Researcher: The target is quinol monooxygenase YgiN from Bacteroidota: MIVYLTAVVKSKPGKSELLKSLLFELVSHSIKENACLQYELHQSSDDENVFIFHEEWASTEGLALHNSQPHLKAFVEKSAGILDGGFNIYKTNKIS

The starting antibody Fv, numbered sequentially along each chain, is: VH: QVQLVQSGAEVKKPGASVKVSCKAFGYSSTTYHIHWVRQAPGQGLEWVGWIFFLLGTTNYAQKFQGRVTMTRDTSISTAYMELSRLRSDDTAVYYCARRVQRSGDELLRVYWGQGTMVTVSS VL: DIQMTQSPSSVSASVGDRVTIACRASQSVGISLNWYQQRPGKAPQLLIYAASNLQSGVPSRFSGSGSGTDFTLTINSLQPEDFATYYCQQNYGDTYTFGGGTKLEIK

Structure prediction before any mutation:
Amino acid sequence: MIVYLTAVVKSKPGKSELLKSLLFELVSHSIKENACLQYELHQSSDDENVFIFHEEWASTEGLALHNSQPHLKAFVEKSAGILDGGFNIYKTNKIS
Amino acid sequence: QVQLVQSGAEVKKPGASVKVSCKAFGYSSTTYHIHWVRQAPGQGLEWVGWIFFLLGTTNYAQKFQGRVTMTRDTSISTAYMELSRLRSDDTAVYYCARRVQRSGDELLRVYWGQGTMVTVSS
Amino acid sequence: DIQMTQSPSSVSASVGDRVTIACRASQSVGISLNWYQQRPGKAPQLLIYAASNLQSGVPSRFSGSGSGTDFTLTINSLQPEDFATYYCQQNYGDTYTFGGGTKLEIK
Repeated sequence: MIVYLTAVVKSKPGKSELLKSLLFELVSHSIKENACLQYELHQSSDDENVFIFHEEWASTEGLALHNSQPHLKAFVEKSAGILDGGFNIYKTNKIS
Repeated sequence: QVQLVQSGAEVKKPGASVKVSCKAFGYSSTTYHIHWVRQAPGQGLEWVGWIFFLLGTTNYAQKFQGRVTMTRDTSISTAYMELSRLRSDDTAVYYCARRVQRSGDELLRVYWGQGTMVTVSS
Repeated sequence: DIQMTQSPSSVSASVGDRVTIACRASQSVGISLNWYQQRPGKAPQLLIYAASNLQSGVPSRFSGSGSGTDFTLTINSLQPEDFATYYCQQNYGDTYTFGGGTKLEIK
């Protein structure tokens, strides 16, 4: 069963370009994962510090593997000082 | 439709270099990898490496470190693989490949170029 | 680089038979394991992704199983069009590797 996620992450003021570069690296590694069906990164047009992922994973096992990957751990470590809060993750059902 | 078109066959002498191109059609972004895979006559598939088109970052199979260079030109949607100091056992068909991520209800697919035969002979 | 060991290297079977192909990784790859089918003179085609997910358009007689280091491709009720070479391929981490291939011949 496909897992649908929306993840919201925000940088501290003045850190949006640094966060963007780290997110591009995360995108590179994530879209190579076999279970990754979609991994789109958008930046808010209203707030340059806000970034949104639209994700689809082939299974809950695939998502669990993603969450344990070294590149995700590396991103968490590298971004710790530049995030405004944590990730807001919304597991969703497709209703249309 | 996504399509990958490769440059034509090459004949090279040992010690020379070869540069194979892979032009992508039907793409609207640079957020993807181009993989290079080769297959010697009668042999199995061998992964050579990938290039991430957006950043130009690369990763190569250990066997090819120091002999392969992958580059790309985003303005013409083309990836390149250059293999140097060629030997006879580099004779193979070289494929480029791209995994297209699912978008909405569209299917996940892997697209392959038609292959480029590289022959290394003395 | 993660080594992928595939067995058998070839198999000969009759239409209607069940065939099982094994793939072993030198370290855990979780479910980051694909199966490709390659017909003579053609580029490989993705058959199964994430160990067990059938690519769209692949007949249900194909199935994949396993996780970690040990994986299996199963073809139930072989058909004449299944004559091909099958490769497993891991995509865990930064480098990819293919298994050595299994040539399936139909009697």

Modeller: All structures and outcomes here come from comparing computed predictions, not from measurements.

Researcher: What does tyrosine in place of heavy-chain Ser103, in CDR-H3, do?

Modeller: It is predicted to be harmless but no help, so the starting design remains the reference. Serine only grazes target Gln38, and the larger tyrosine finds no stable partner.

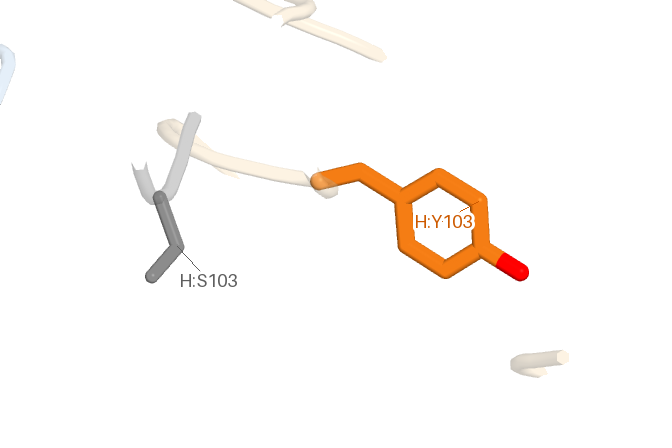
Tyrosine in place of heavy-chain Ser103, with the old side chain gray, the new one orange, and no target residue (otherwise blue) near enough to draw. In every panel, a dashed line is a polar contact in that particular model; the discussion ignores those that don't recur across predictions.

Researcher: And leucine in place of heavy-chain His33 in CDR-H1, with tryptophan in place of heavy-chain Arg102 in CDR-H3?

Modeller: That variant ranks worse. His33 hydrogen-bonds to target Ser28 and rests against Ile31 and Lys32, while Arg102 forms a salt bridge with target Glu56. The variant cannot be placed reliably. Losing those polar pairings is a plausible cause, but neither mutation can be singled out.

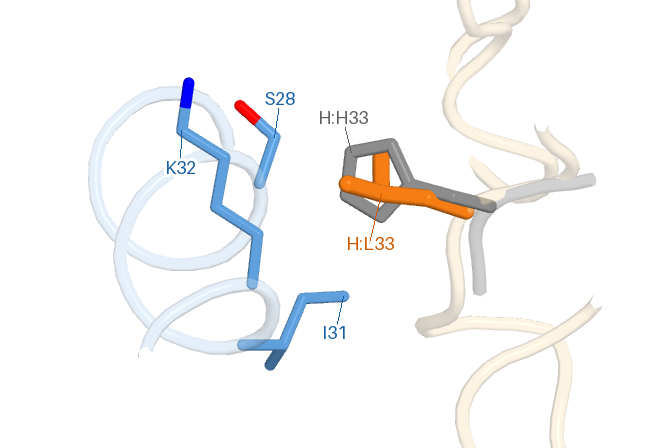
Leucine in place of heavy-chain His33, with target Ser28, Ile31 and Lys32.

Researcher: What about lysine in place of heavy-chain Arg99, in CDR-H3?

Modeller: It ranks about the same, so arginine stays. Arginine hydrogen-bonds to the target backbone at Glu33, Asn34 and Cys36. Lysine, also a positively charged donor, bonds at Ile31 and Glu33, apparently a fair exchange even though light-chain Tyr92 and Tyr96 lose some packing.

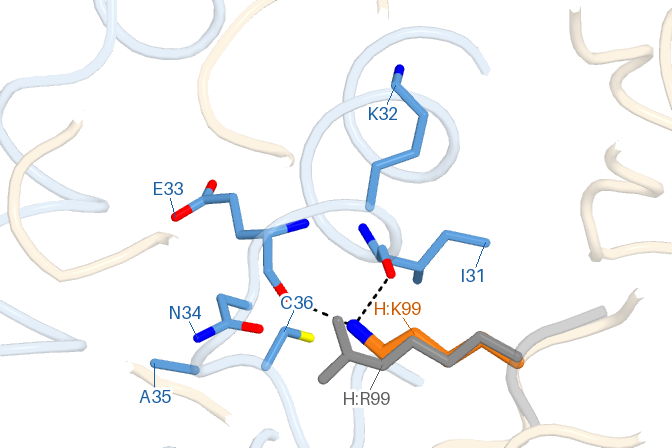
Lysine in place of heavy-chain Arg99, with target Ile31 through Cys36.

Researcher: How about asparagine in place of heavy-chain Gln101 in CDR-H3, plus aspartate in place of light-chain Asn34 in CDR-L1?

Modeller: This variant is predicted to bind more tightly and becomes the reference. Glutamine only skims the target, whereas the shorter asparagine hydrogen-bonds to the backbone of target Cys36. The light-chain mutation gives up a hydrogen bond to target Asn34, while heavy-chain Arg99 gains one, and some light-chain contacts with target Lys32 and Gln69 disappear. This comparison alone cannot divide the credit.

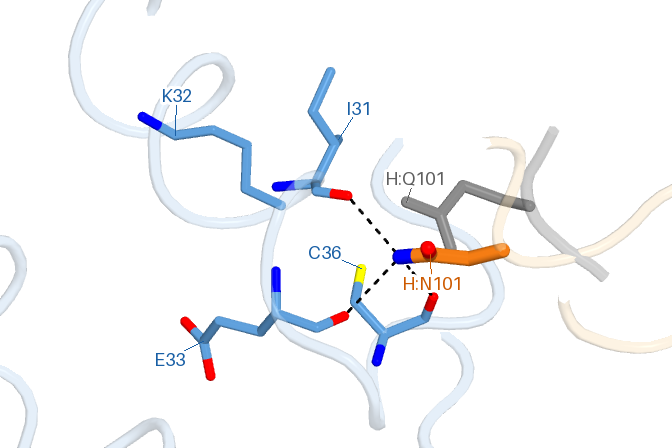
Asparagine in place of heavy-chain Gln101, with target Ile31, Lys32, Glu33 and Cys36.

Researcher: What happens with asparagine in place of heavy-chain Leu108, in CDR-H3?

Modeller: The mutation is predicted to be helpful and is carried forward. Leucine has no lasting contact, but asparagine's amide hydrogen-bonds to the backbone of target Asn34, in a loop. Heavy-chain Leu107 also settles against target Leu37. These gains seem to outweigh the hydrogen bonds lost from heavy-chain Arg99 to target Asn34 and from light-chain Asp94 to target His29.

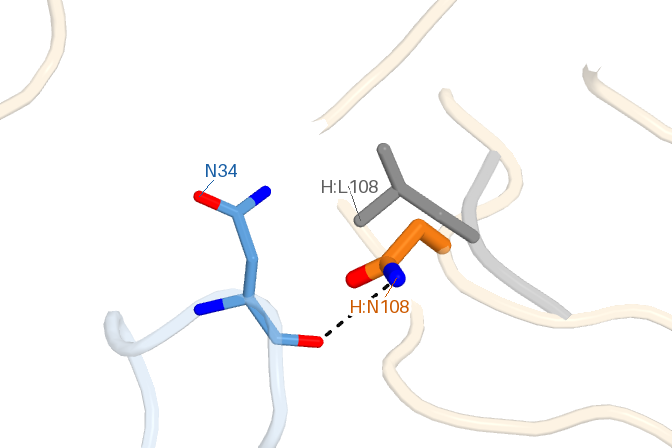
Asparagine in place of heavy-chain Leu108, with target Asn34.

Researcher: On this reference, how does lysine in place of heavy-chain Arg99 fare?

Modeller: The variant is expected to be a weaker binder. Here arginine bonds to the backbone of target Ile31 and Lys32, while lysine merely brushes Asn34. Heavy-chain Asn108 loses its backbone bond, and heavy-chain Asn101 and Leu107 their packing against target Leu37, suggesting that CDR-H3 sits less snugly.

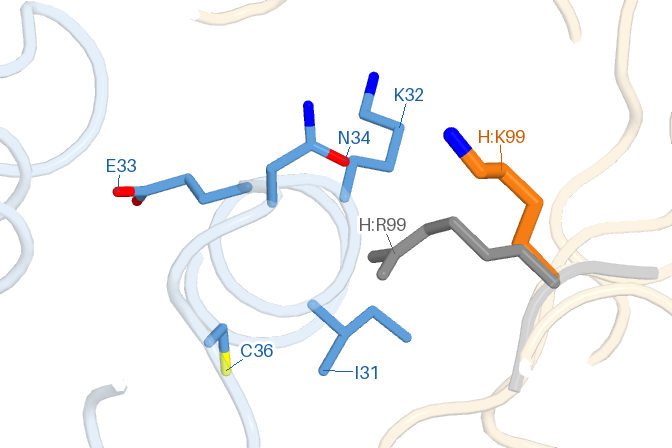
Lysine in place of heavy-chain Arg99, with target Ile31 through Asn34 and Cys36.

Researcher: And lysine in place of heavy-chain Trp50, in CDR-H2?

Modeller: It ranks far worse. Tryptophan makes only glancing contact with target Lys32, too little to explain the drop, and the variant has no dependable binding geometry. The ring may support neighbouring antibody loops, or a positive charge near Lys32 may be repelled.

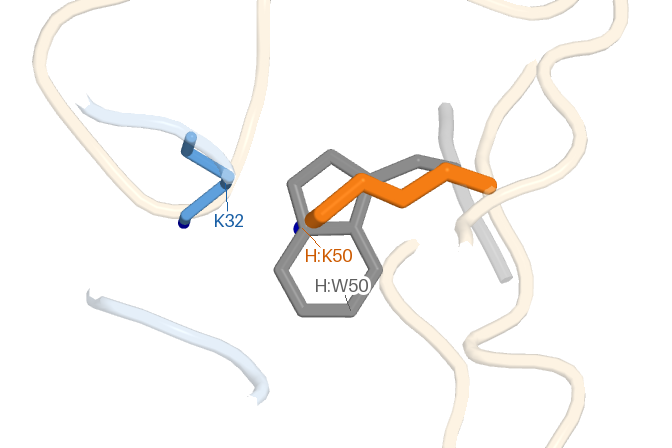
Lysine in place of heavy-chain Trp50, with target Lys32.

Researcher: What of phenylalanine in place of heavy-chain Leu107, in CDR-H3?

Modeller: It is equivalent by the score, so leucine stays. Both lie against target Leu37. The ring also reaches target Ile2, and heavy-chain Arg102 gains contact with Leu37, but the extra packing brings no evident benefit.

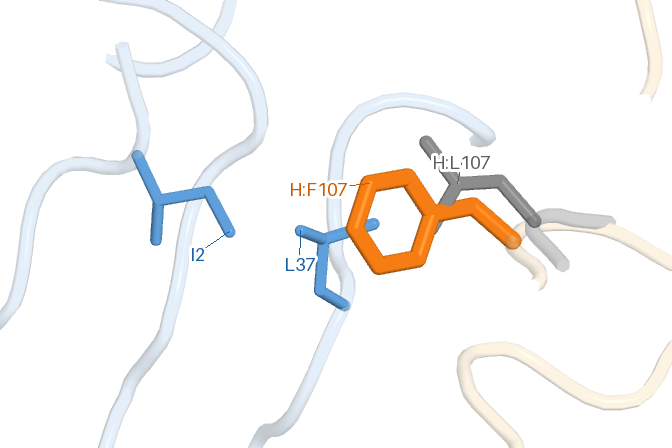
Phenylalanine in place of heavy-chain Leu107, with target Ile2 and Leu37.

Researcher: In CDR-L1, what about serine in place of light-chain Gly30, with asparagine back in place of light-chain Asp34?

Modeller: The pair is superior by the score and gives the new reference. Serine lightly touches target Leu65, where glycine has no regular contact. Aspartate and asparagine both just graze target Asn34, but heavy-chain Asn108 gains a hydrogen bond to that residue's side chain. The benefit may be indirect, and could come from either mutation.

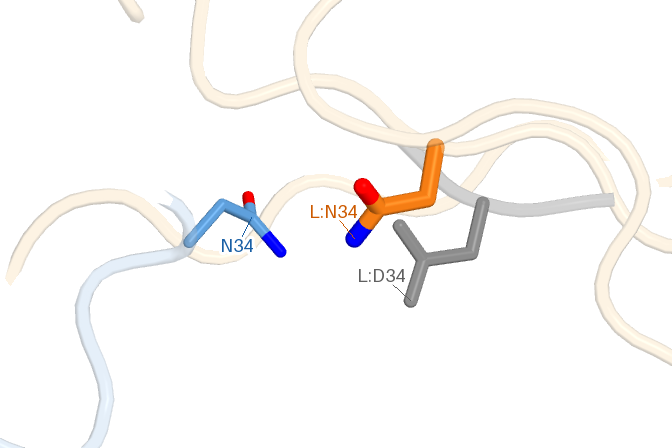
Asparagine in place of light-chain Asp34, with target Asn34.

Researcher: And leucine in place of heavy-chain Asn108, with valine in place of light-chain Thr95 in CDR-L3?

Modeller: This variant is predicted to bind more weakly. Leucine forfeits the hydrogen bonds to the backbone and side chain of target Asn34, while neither residue at light-chain position 95 engages the target steadily. New contacts, including a salt bridge from light-chain Asp94 to target Lys32, apparently do not compensate.

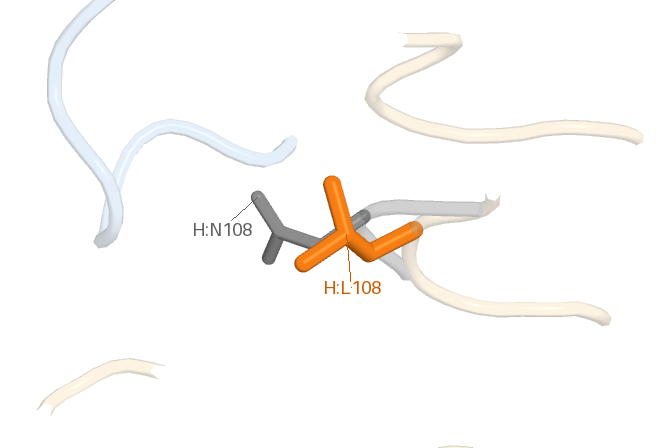
Leucine in place of heavy-chain Asn108, with no target residue near enough to draw.

Researcher: What does threonine in place of heavy-chain Asn108 do alone?

Modeller: It is predicted to be harmful. Threonine loses the bonds to target Asn34 and only skims Leu37, and heavy-chain Arg99 loses its bond to target Ile31. Polarity alone seems insufficient here, so the amide's reach and geometry probably matter.

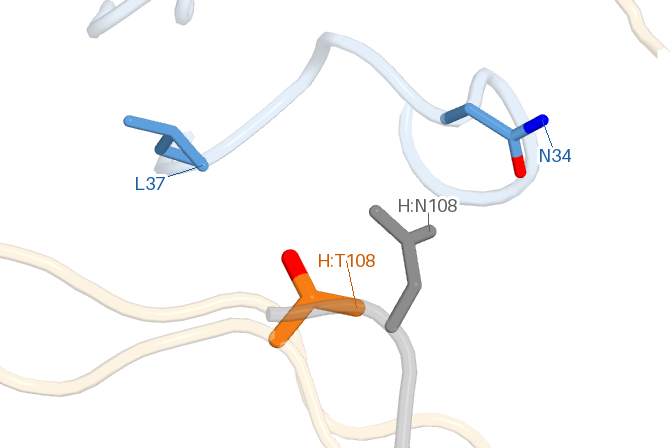
Threonine in place of heavy-chain Asn108, with target Asn34 and Leu37.

Researcher: How about glutamine back in place of heavy-chain Asn101?

Modeller: That is inferior by the score. Asparagine hydrogen-bonds to the backbone of target Ile31 and Cys36, whereas glutamine simply leans on Cys36 and Leu37. Heavy-chain Arg99 also loses its hold on target Lys32. This isolates the preference for asparagine, perhaps because an extra methylene puts the amide out of register.

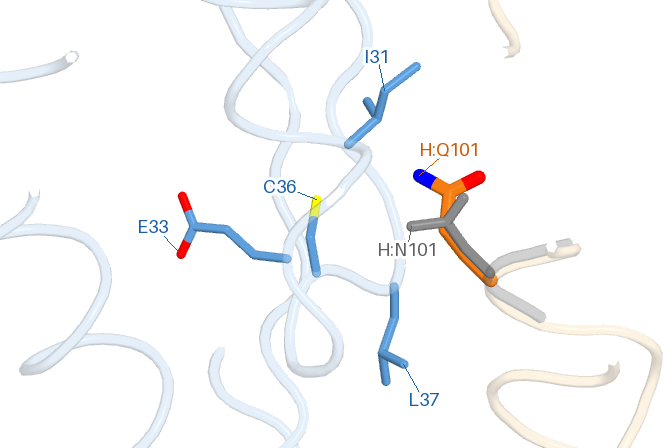
Glutamine in place of heavy-chain Asn101, with target Ile31, Glu33, Cys36 and Leu37.

Researcher: With light-chain Ser30 and Asn34 present, what does lysine in place of heavy-chain Arg99 do?

Modeller: The variant is expected to be a stronger binder and becomes the reference. Lysine keeps the backbone bonds to target Ile31 and Lys32 and adds Glu33, where the helix gives way to a loop, although heavy-chain His33 loses its backbone bond to target Ser28. Since the same mutation is neutral or harmful in earlier settings, its value seems to depend on how its surroundings position it.

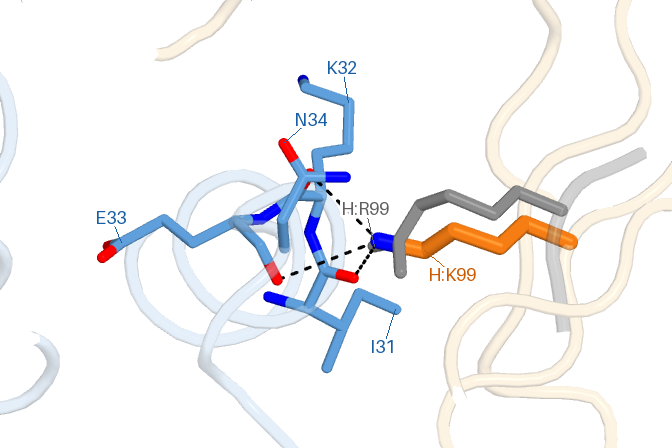
Lysine in place of heavy-chain Arg99, with target Ile31 through Asn34.

Researcher: And alanine in place of light-chain Asn91, in CDR-L3?

Modeller: It ranks worse. A hydrogen bond to target Asn34 becomes simple packing, and heavy-chain Lys99 loses its bond to target Lys32. Despite gains elsewhere, a methyl group seems a poor substitute for a polar partner here.

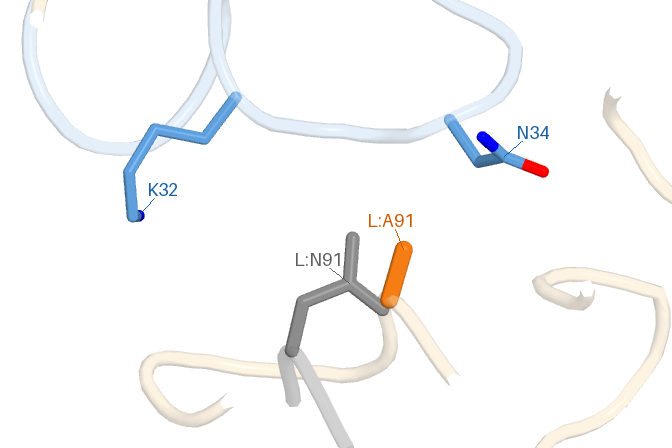
Alanine in place of light-chain Asn91, with target Lys32 and Asn34.

Researcher: What about leucine in place of light-chain Tyr92, in the same loop?

Modeller: It is predicted to bind about as tightly, so the reference stands. Tyrosine only brushes target Gln69 and Pro70, and leucine brushes Gln69, so little seems to rest on the ring.

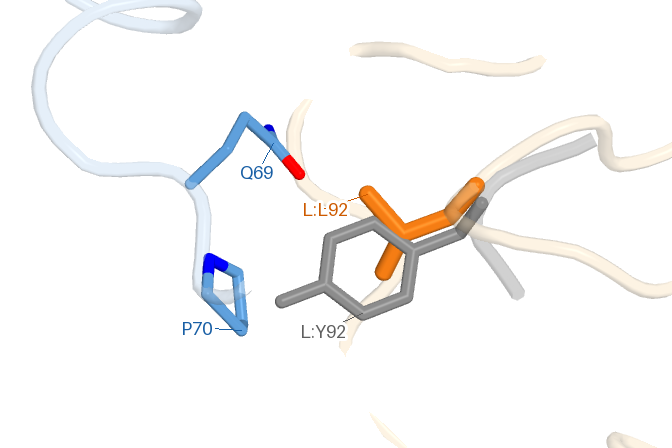
Leucine in place of light-chain Tyr92, with target Gln69 and Pro70.

Researcher: Which design is best overall?

Modeller: The one with heavy-chain Lys99, Asn101 and Asn108 and light-chain Ser30. It ranks far better than the start, and its interface is predicted with moderate confidence. Its sequence is: VH: QVQLVQSGAEVKKPGASVKVSCKAFGYSSTTYHIHWVRQAPGQGLEWVGWIFFLLGTTNYAQKFQGRVTMTRDTSISTAYMELSRLRSDDTAVYYCARKVNRSGDELNRVYWGQGTMVTVSS VL: DIQMTQSPSSVSASVGDRVTIACRASQSVSISLNWYQQRPGKAPQLLIYAASNLQSGVPSRFSGSGSGTDFTLTINSLQPEDFATYYCQQNYGDTYTFGGGTKLEIK

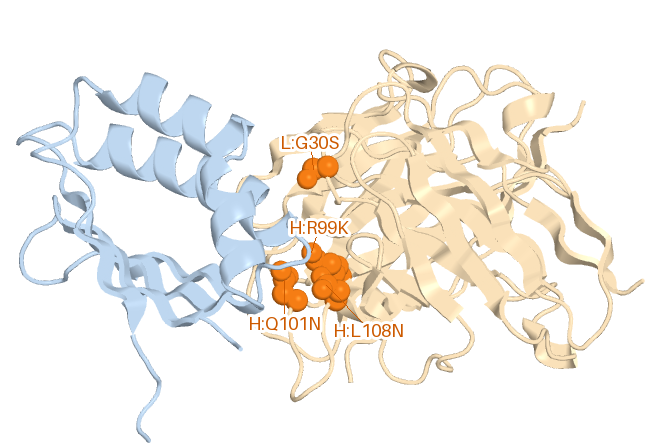
The final complex, with the target pale blue, the antibody pale orange and side chains that differ from the start as orange spheres.

Researcher: What does this target want from a binder?

Modeller: The predictions favor well-placed hydrogen bonds to target Ile31 through Cys36, especially the backbone. That means asparagine at heavy-chain positions 101 and 108, light-chain Asn91 facing target Asn34, and a positive donor at heavy-chain position 99, where lysine leads only in the final setting.

Around this core, heavy-chain His33 bonds to target Ser28 and heavy-chain Arg102 pairs with target Glu56. Hydrophobic contact comes from heavy-chain Leu54 and Leu55 on target Phe24, though neither is varied, and from leucine or phenylalanine at heavy-chain position 107 on target Leu37.

The predictions disfavor swapping those asparagines for longer, shorter or nonpolar side chains, putting lysine in place of heavy-chain Trp50, or making heavy-chain positions 33 and 102 hydrophobic together.